# Shaping an antibody interface against a DUF3846 protein

The target is a DUF3846 domain-containing protein from Bacillales. Its binding site spans helices, strands and loops, mixing exposed aromatic side chains with many acidic ones.

Target sequence: MKFYVISFDTKLFKMNAEVIKIEWAIHDIYYELSSILGSDSLEFVDFNDEVVMVIDEDGKFKKNNPIFRVITDDGITLDLAGKILFARNVENEFSTDIGSIMAEDIFYLRNNLNIQLLGVVKGE

Starting antibody Fv: VH: QVQLVQSGGEVKKPGASVKVSCKASGYTLTDRAMSWVRQAPGQGLEWMGWIFTRIGNINYEQKFQGRVTMTTDTSTGTAYMELRSLTSDDTAVYYCARQQYLRGNGRPANGIGVWGQGTTVTVSS VL: DIQLTQSPDSLAVSLGERATINCKSSQSLQSSYNKGNRLAWYQQKPGQPPKLLIYWASSRASGVPDRFSGSGSGTDFTLTISSLQAEDVAVYYCQQKRRRSFTFGGGTKVDIK

Co-folded model of the target and the binder:
């Protein structure tokens, strides 16, 4: 499975975008996403009909997490903390699952994603 | 088959500590978060905290902050919960409980699907 | 933090009749990012650990019979057993997980009348 991931390098003050590939999914895919995001509880936020953003539910409570402002394809403004992982929505008979991000989605996101770093989460 | 097997019951005096073990089998302990939940006699369930070793996350319920330590031994696949400065109010059955992402009629949700058998801790003078 | 209040504390229902259990939250359990409600229901039979019945307010866990259903949104939630059976005698707990905090309701004991 492939995922498009937005992160922030605090040393370089640089927003990073990368494609992460999981070739052998011998574990629960959601716990692999938890490891990538540094999260023990995932949150799912629609970007458009076909693409979902996966984030840390508790990301805005974690010191030094980046805060990104994202505008969805429907013009909804969201402030998201931590890494943002883009995956494809997969509907099946019993659930809404995630799937591999497609090459067309990666191309679209690289050229059209409206995202802005606002700062970092301050410690409490 | 996934199983959580806990250490045997213990009797302690006030002021002592107790360390309950939880042996995981059928999965890799560090791949999932582990909660600890207790139940005093005739009372409801009380969440104590969780540990997710793979990402270094530990979260204690505020009531237990400073008295509880949750650890894992990855070489034996065993989780531990230590509760210090015991009082009679700490008499309870203590459960370890594995978190998992549940699939159903909606988005995956983090829940507790596998429980240990419980460990009775009795604190009496 | 978030408190869960269950009602009634106990309930006696005839075999084959409907049992209804309520859970109220001091704060909304609905996600601001999606419409999901982070509420679960657990069954605990005497001498056993709890068993997950319902998550996301209305999704049945694997192997849970169809007679169990969950409903509600925001702060008000309901567990319904449509046709009570002998094996359903237990204590039922609601549970929430938001903002790194787990909270259980006080429990509702269900007995056969």
């Amino acid at each position: 499975m492939k995922f498009y991931v937005i992160s922030f390098d605090t040393k370089l003050f640089k927003m990073n975008a990368e494609v992460i590939k999981i070739e052998w999914a011998i574990h629960d895919i959601y716990y692999e996403l938890s490891s990538i995001l540094g999260s023990d509880s995932l949150e799912f936020v629609d970007f458009n009909d076909e693409v979902v953003m996966v984030i840390d539910e508790d990301g805005k409570f974690k010191k030094n997490n980046p805060i990104f402002r994202v505008i969805t394809d429907d013009g909804i403004t969201l402030d998201l903390a931590g890494k943002i992982l883009f995956a494809r929505n997969v509907e099946n008979e019993f659930s809404t699952d995630i799937g591999s991000i497609m090459a067309e989605d990666i191309f679209y996101l690289r050229n059209n994603l409206n995202i802005q770093l606002l700062g970092v989460v301050k410690g409490e | 088959q996934v199983q959580l097997v806990q250490s045997g019951g213990e009797v302690k005096k006030p002021g002592a500590s107790v360390k309950v073990s939880c042996k995981a089998s059928g999965y890799t302990l560090t791949d999932r978060a582990m909660s600890w939940v207790r139940q005093a006699p005739g009372q409801g369930l009380e969440w104590m905290g969780w540990i997710f070793t793979r990402i270094g996350n530990i979260n204690y319920e505020q009531k237990f902050q400073g008295r509880v330590t949750m650890t894992t031994d990855t070489s034996t696949g065993t989780a531990y919960m230590e509760l210090r400065s015991l009082t009679s109010d700490d008499t309870a059955v203590y459960y370890c409980a594995r978190q998992q992402y549940l699939r159903g009629n909606g988005r995956p949700a983090n829940g507790i699907g596998v429980w240990g058998q419980g460990t009775t801790v009795t604190v009496s003078s | 933090d978030i408190q869960l209040t269950q009602s009634p504390d106990s309930l006696a229902v005839s075999l084959g009749e409907r049992a209804t259990i309520n859970c109220k939250s001091s704060q909304s359990l609905q996600s601001s990012y999606n419409k999901g409600n982070r509420l679960a229901w657990y069954q605990q039979k005497p001498g056993q650990p709890p068993k997950l019945l319902i998550y996301w307010a209305s999704s049945r866990a694997s192997g849970v019979p169809d007679r169990f259903s969950g409903s509600g949104s925001g702060t008000d939630f309901t567990l319904t057993i449509s046709s009570l059976q002998a094996e359903d005698v237990a204590v039922y707990y609601c549970q929430q997980k938001r903002r790194r905090s787990f909270t259980f309701g006080g429990g509702t004991k269900v007995d056969i009348k």

Residues are numbered sequentially along each chain, not by an antibody scheme. Binder residues are marked VH or VL, and unmarked ones are the target's. All structures and binding outcomes here are computational estimates, and none has been measured. Each trial is compared with the baseline, the best design so far.

## CDR-H2 and CDR-L3

Trial 1. What happens with histidine in place of VH Arg54 and lysine in place of VL Arg100?

Result: Predicted binding is stronger, and both mutations enter the baseline. VH His54 gives up the arginine's salt bridge with Glu32, but hydrogen bonds to Tyr31 and rests against Tyr31 and Ser35. VL Lys100 only grazes Asp58, losing a backbone hydrogen bond. A compact polar ring may suit this helix, though neither mutation is tested alone.

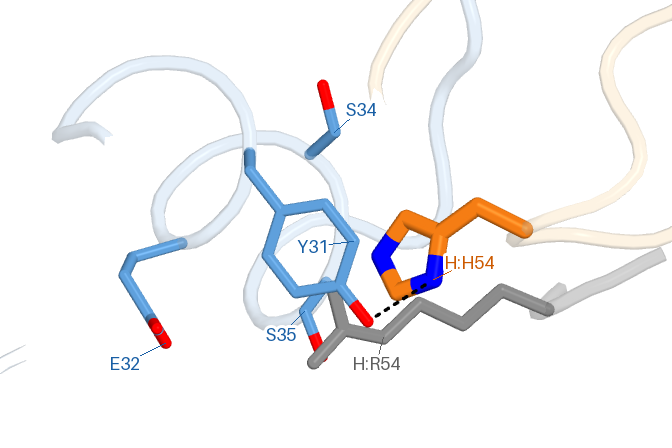
Histidine (orange) in place of VH Arg54 (gray), with target residues Tyr31, Glu32 and Ser35 in blue. These views use one predicted model apiece and draw its polar contacts as dashes; only those that persist from model to model count as bonds in the text.

## Around the Phe44 strand

Trial 2. How does the design fare with asparagine in place of VH Arg107 and aspartate in place of VL Ser32?

Result: It scores below the baseline, which stands. VH Arg107 lies against Phe44 and pairs with Asp46, whereas the short, neutral asparagine hardly reaches Phe44. VL Asp32 gains a salt bridge with Lys60, but VH Arg103 loses its own with Asp97. The CDR-H3 losses may outweigh the gain.

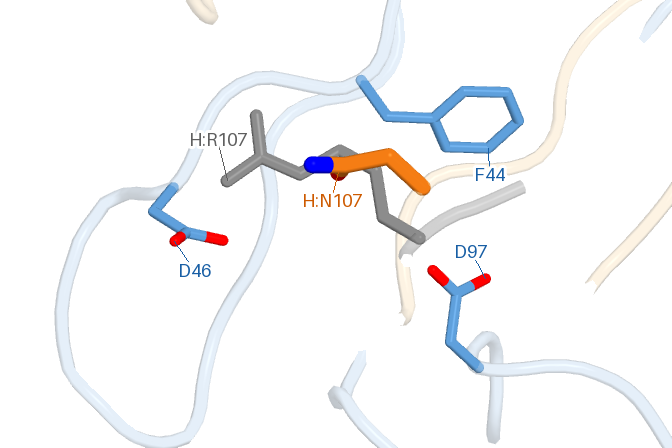
Asparagine in place of VH Arg107, with the target's Phe44, Asp46 and Asp97.

Trial 3. What about histidine in place of VH Arg107 and tryptophan in place of VL Tyr33?

Result: The pair is predicted to be harmless but no improvement, so it is not kept. VH His107 still meets Phe44 and holds Asp46 through a hydrogen bond instead of a salt bridge. VL Trp33 retains the tyrosine's contacts with Glu43, Val45, Ile55 and Leu80, adding Leu78. Both rings appear to do much the same job as their predecessors.

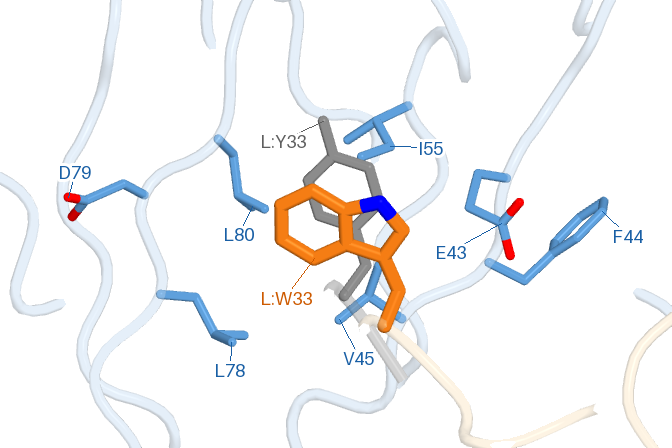
Tryptophan in place of VL Tyr33, with the target's Val45, Ile55, Leu78 and Leu80.

Trial 4. What does aspartate in place of VL Tyr33 do?

Result: This mutation is predicted to be helpful and joins the baseline. The aspartate touches Val45 and Leu78, but gives up Ile55 and Leu80 and brings its negative charge near Glu43. VL Asn34 also loses its hydrogen bonds to the strand. Elsewhere, VH Arg32 gains contact with Tyr30 and VH Gln99 bonds to the Asp40 backbone. The local contacts do not explain the improvement; perhaps a smaller residue lets the Fv settle differently.

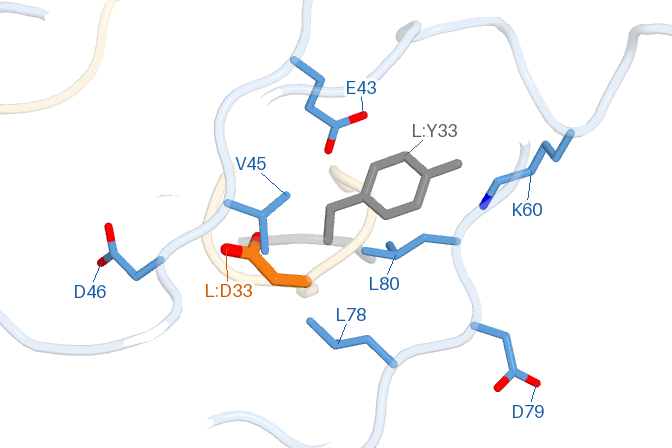
Aspartate in place of VL Tyr33, with the target's Glu43, Val45 and Leu78.

## Across the VH loops

Trial 5. What follows from serine in place of both VH Asp31 and VH Arg103?

Result: Predicted binding is far weaker, and the baseline stays. There, VH Asp31 hydrogen bonds to His27 and touches Tyr31, while VH Arg103 bonds to Tyr30 and pairs with Asp97. The variant cannot be placed reliably on the target, so its contacts are unknown. Serine may lack the reach or charge needed at either position.

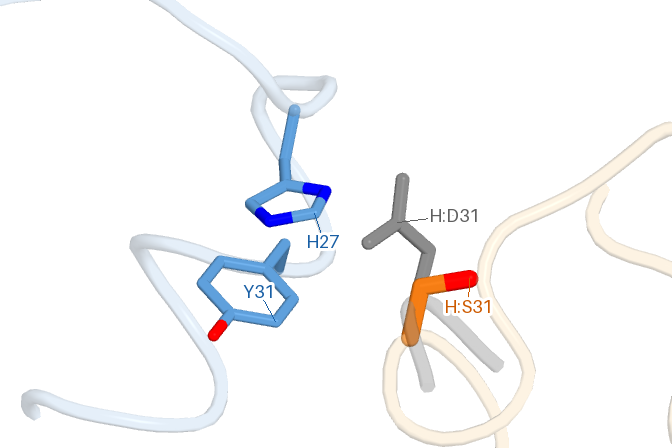
Serine in place of VH Asp31, with the target's His27 and Tyr31.

Trial 6. What is the effect of serine in place of VH Arg32 and glutamine in place of VH Ile55?

Result: The variant scores far below the baseline and is dropped. VH Arg32 forms a salt bridge with Asp28 and leans on Tyr30, and VH Ile55 covers Gly38, Ser39 and Asp40. No dependable complex emerges after mutation. Losing the positive charge, the nonpolar cover or both could be responsible.

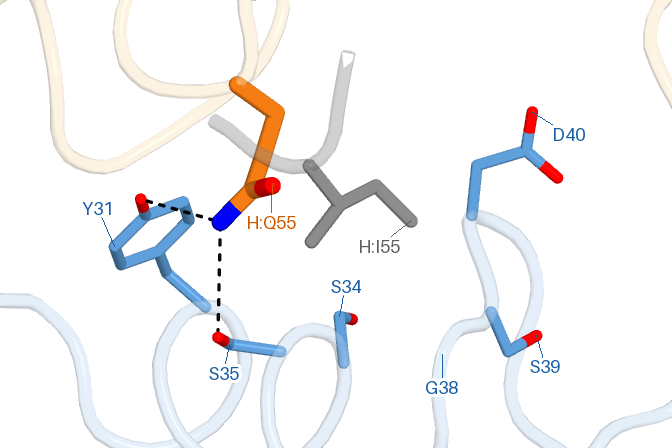
Glutamine in place of VH Ile55, with the target's Gly38, Ser39 and Asp40.

Trial 7. How about valine in place of VH Ile55 and methionine in place of VH Arg107?

Result: Together they are predicted to be very harmful, and neither is kept. Valine shortens the side chain lying over the Gly38 loop. Methionine could in principle cover Phe44 as VH Arg107 does, but brings no positive charge to an acidic neighborhood. With the variant's position uncertain, contacts cannot show why such modest changes cost so much.

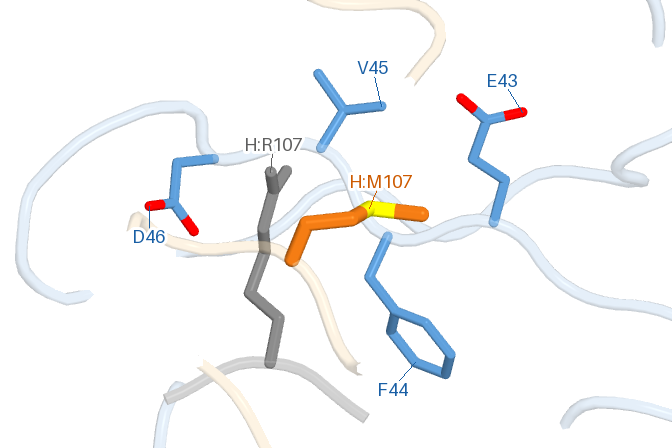
Methionine in place of VH Arg107, with the target's Glu43, Phe44 and Asp46.

## The charged patches and the Tyr30 helix

Trial 8. What does aspartate in place of VL Ser32 do by itself?

Result: Predicted binding is about the same, and the baseline keeps serine. Hydrogen bonding to Glu43 is exchanged for a salt bridge with Lys60, apparently an even trade. This hints that VH Asn107 is the costly part of trial 2, although the baseline has changed in between.

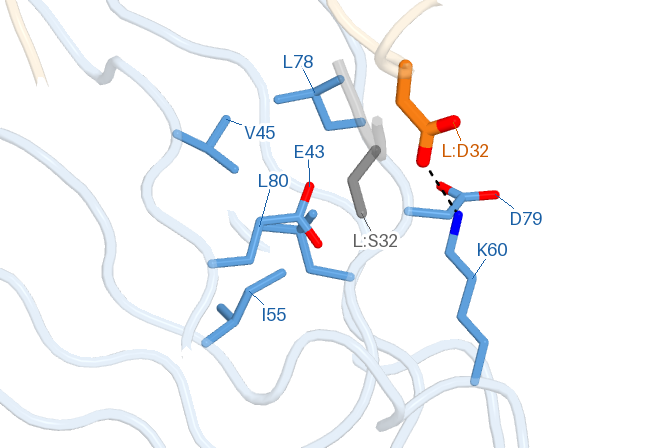
Aspartate in place of VL Ser32, with the target's Glu43 and Lys60.

Trial 9. What happens with valine in place of VH Arg103 and methionine in place of VL Lys97?

Result: The pair scores far below the baseline and is set aside. VH Arg103 pairs with Asp97, while VL Lys97 bridges Glu57 and Asp58 and hydrogen bonds to Ser41. Nonpolar replacements cannot make those salt bridges, and no trustworthy binding arrangement is found. Charge pairing probably matters at one or both sites.

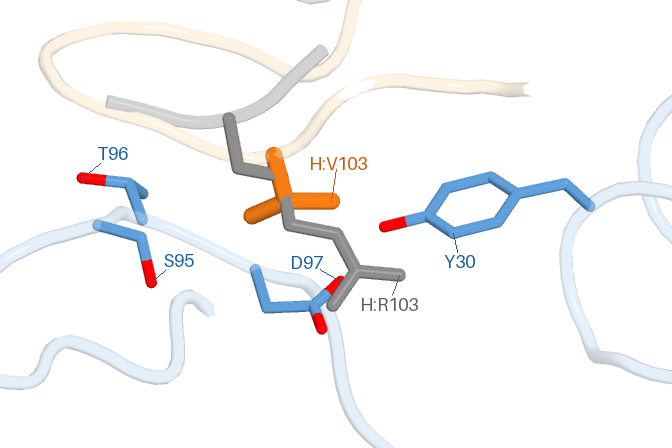
Valine in place of VH Arg103, with the target's Tyr30, Thr96 and Asp97.

Trial 10. How does the design respond to glutamate in place of VH Asp31 and serine in place of VH Tyr101?

Result: Predicted binding is much weaker, so the baseline remains. VH Tyr101 nestles among Tyr30, Leu42 and Phe44 and hydrogen bonds to the Leu42 backbone. Serine would probably leave that space empty, and the longer glutamate might disturb the bond to His27. The modelled complex is too uncertain to separate these effects.

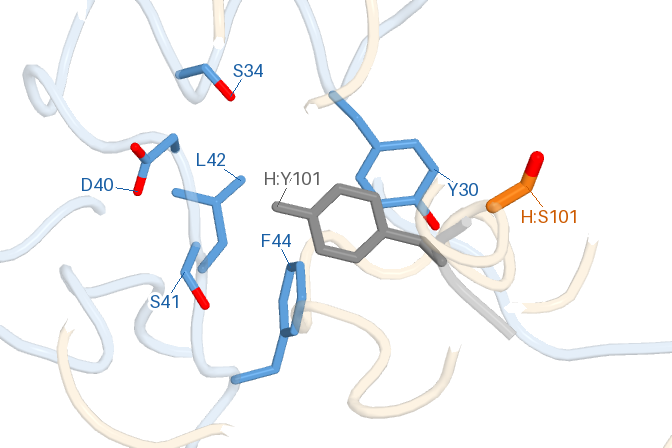
Serine in place of VH Tyr101, overlaid on the baseline's pose, with the target's Tyr30, Leu42 and Phe44.

Trial 11. What comes of threonine in place of VH His54 and tyrosine in place of VL Lys97?

Result: The combination is predicted to be very harmful and is discarded. Threonine lacks the ring that VH His54 sets against Tyr31 and Ser35, and tyrosine puts neutral bulk where VL Lys97 meets Glu57 and Asp58. Either could explain the loss, but the variant has no reliable placement to inspect.

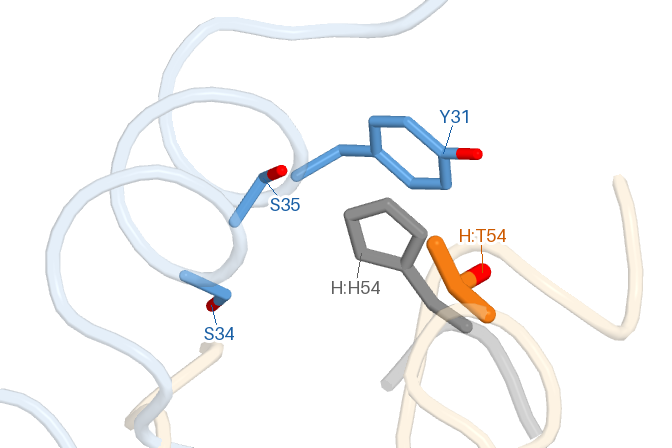
Threonine in place of VH His54, overlaid on the baseline's pose, with the target's Tyr31, Ser34 and Ser35.

## The Asp40 loop and the interface rim

Trial 12. What about leucine in place of VH Ile55 and lysine in place of VL Arg38?

Result: This variant scores above the baseline and replaces it. VH Leu55 stays against Gly38 and Ser39 but no longer touches Asp40. VL Lys38 preserves the arginine's salt bridges with Glu43 and Glu57. No new contact accounts for the gain, which may reflect a subtler fit at either position.

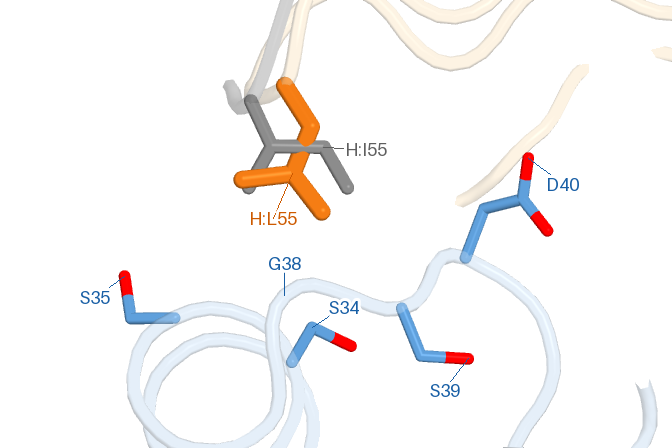
Leucine in place of VH Ile55, with the target's Gly38, Ser39 and Asp40.

Trial 13. What is the effect of glutamine in place of VL Arg98?

Result: It is predicted to be harmless, with no gain to carry forward. The arginine sits near the similarly charged Lys60, while glutamine merely brushes Asp58, Lys60 and Phe61. Any repulsion relieved here seems to matter little.

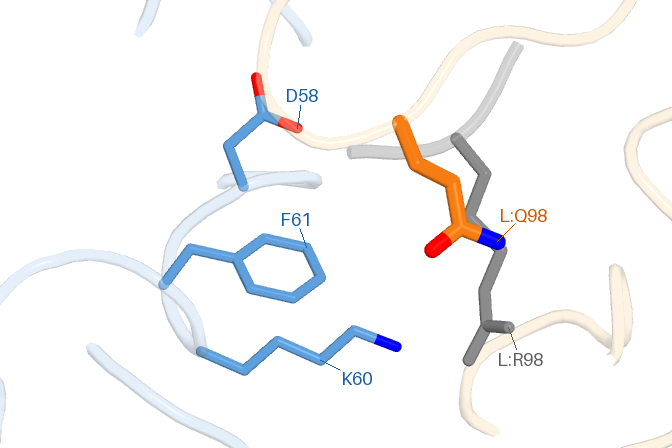
Glutamine in place of VL Arg98, with the target's Asp58, Lys60 and Phe61.

Trial 14. What happens with serine in place of VH Asp31 and aspartate in place of VH Asn105?

Result: Predicted binding is weaker, and the baseline holds. VH Ser31 keeps contact with Tyr31 and removes a negative charge near Asp28, but loses the hydrogen bond and packing with His27. VH Asp105 just skims Thr96, where asparagine has no lasting contact. Losing His27 is a plausible cause, though the mutations are not separated.

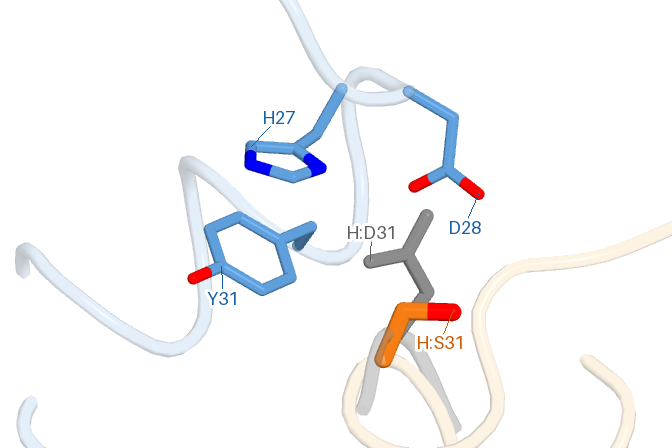
Serine in place of VH Asp31, with the target's His27, Asp28 and Tyr31.

Trial 15. How does serine in place of VH Asn57 fare?

Result: It scores about level with the baseline and is not adopted. Like asparagine, serine touches Asp40 and hydrogen bonds to it, suggesting that either small polar side chain can fill this role.

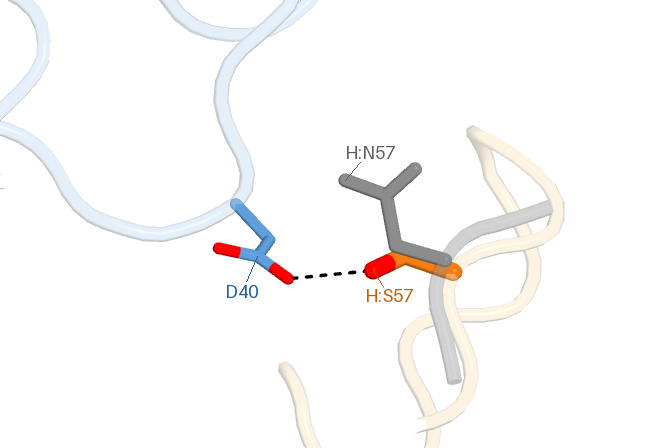
Serine in place of VH Asn57, with the target's Asp40.

Trial 16. What follows from glutamine in place of VH Ala33 and aspartate in place of VH Asn105?

Result: Predicted binding is essentially unchanged, so neither is kept. Alanine has no consistent target contact, whereas VH Gln33 hydrogen bonds to the side chain and backbone of Asp40. VH Asp105 finds no steady partner, and VH Arg103 switches from Asp97 to Glu91. The added bonds may only repay the cost of taking polar groups out of water.

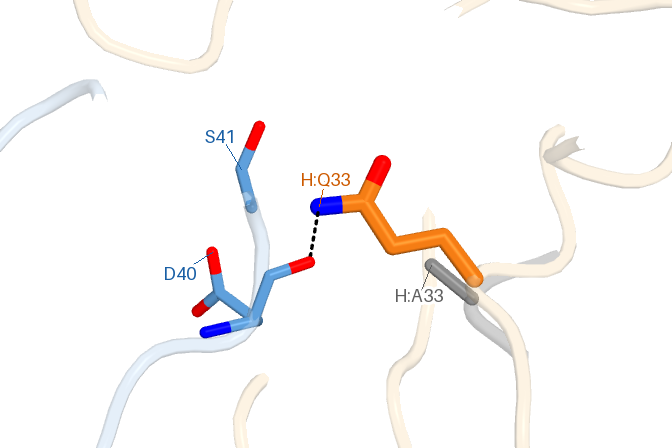
Glutamine in place of VH Ala33, with the target's Asp40 and Ser41.

## The whole interface

The best design comes from trial 12 and carries VH His54 and Leu55 with VL Asp33, Lys38 and Lys100. Its predicted binding is far stronger than the starting design's, and its interface is modelled with confidence.

Final sequence: VH: QVQLVQSGGEVKKPGASVKVSCKASGYTLTDRAMSWVRQAPGQGLEWMGWIFTHLGNINYEQKFQGRVTMTTDTSTGTAYMELRSLTSDDTAVYYCARQQYLRGNGRPANGIGVWGQGTTVTVSS VL: DIQLTQSPDSLAVSLGERATINCKSSQSLQSSDNKGNKLAWYQQKPGQPPKLLIYWASSRASGVPDRFSGSGSGTDFTLTISSLQAEDVAVYYCQQKRRKSFTFGGGTKVDIK

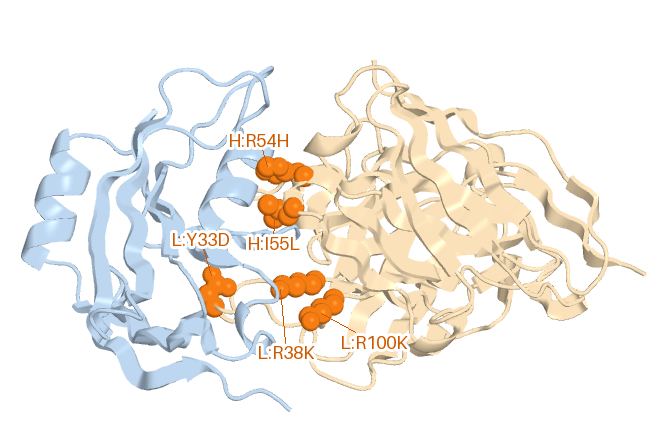
The final complex, with the target pale blue, the binder pale orange and side chains that differ from the start as orange spheres.

The predictions favor positive side chains facing the target's acids: VH Arg32 at Asp28, VH Arg103 at Asp97, VL Lys38 at Glu43 and Glu57, and VL Lys97 at Glu57 and Asp58. Alongside these, VH Tyr101 and VH Pro108 cover Tyr30 and Phe44, with arginine, or perhaps histidine, at VH 107 also reaching Phe44.

They also favor aspartate at VH 31 for His27, histidine at VH 54 for Tyr31, leucine at VH 55 over Gly38 and Ser39, and a small hydrogen bonding residue at VH 57 for Asp40. At VL 33, aspartate is preferred to a large aromatic ring.

The predictions argue against neutralizing the salt-bridging residues or shrinking VH Tyr101, though that evidence comes from paired mutations. They give little reason to add contacts for their own sake, since new bonds to Lys60 or Asp40 bring no predicted gain.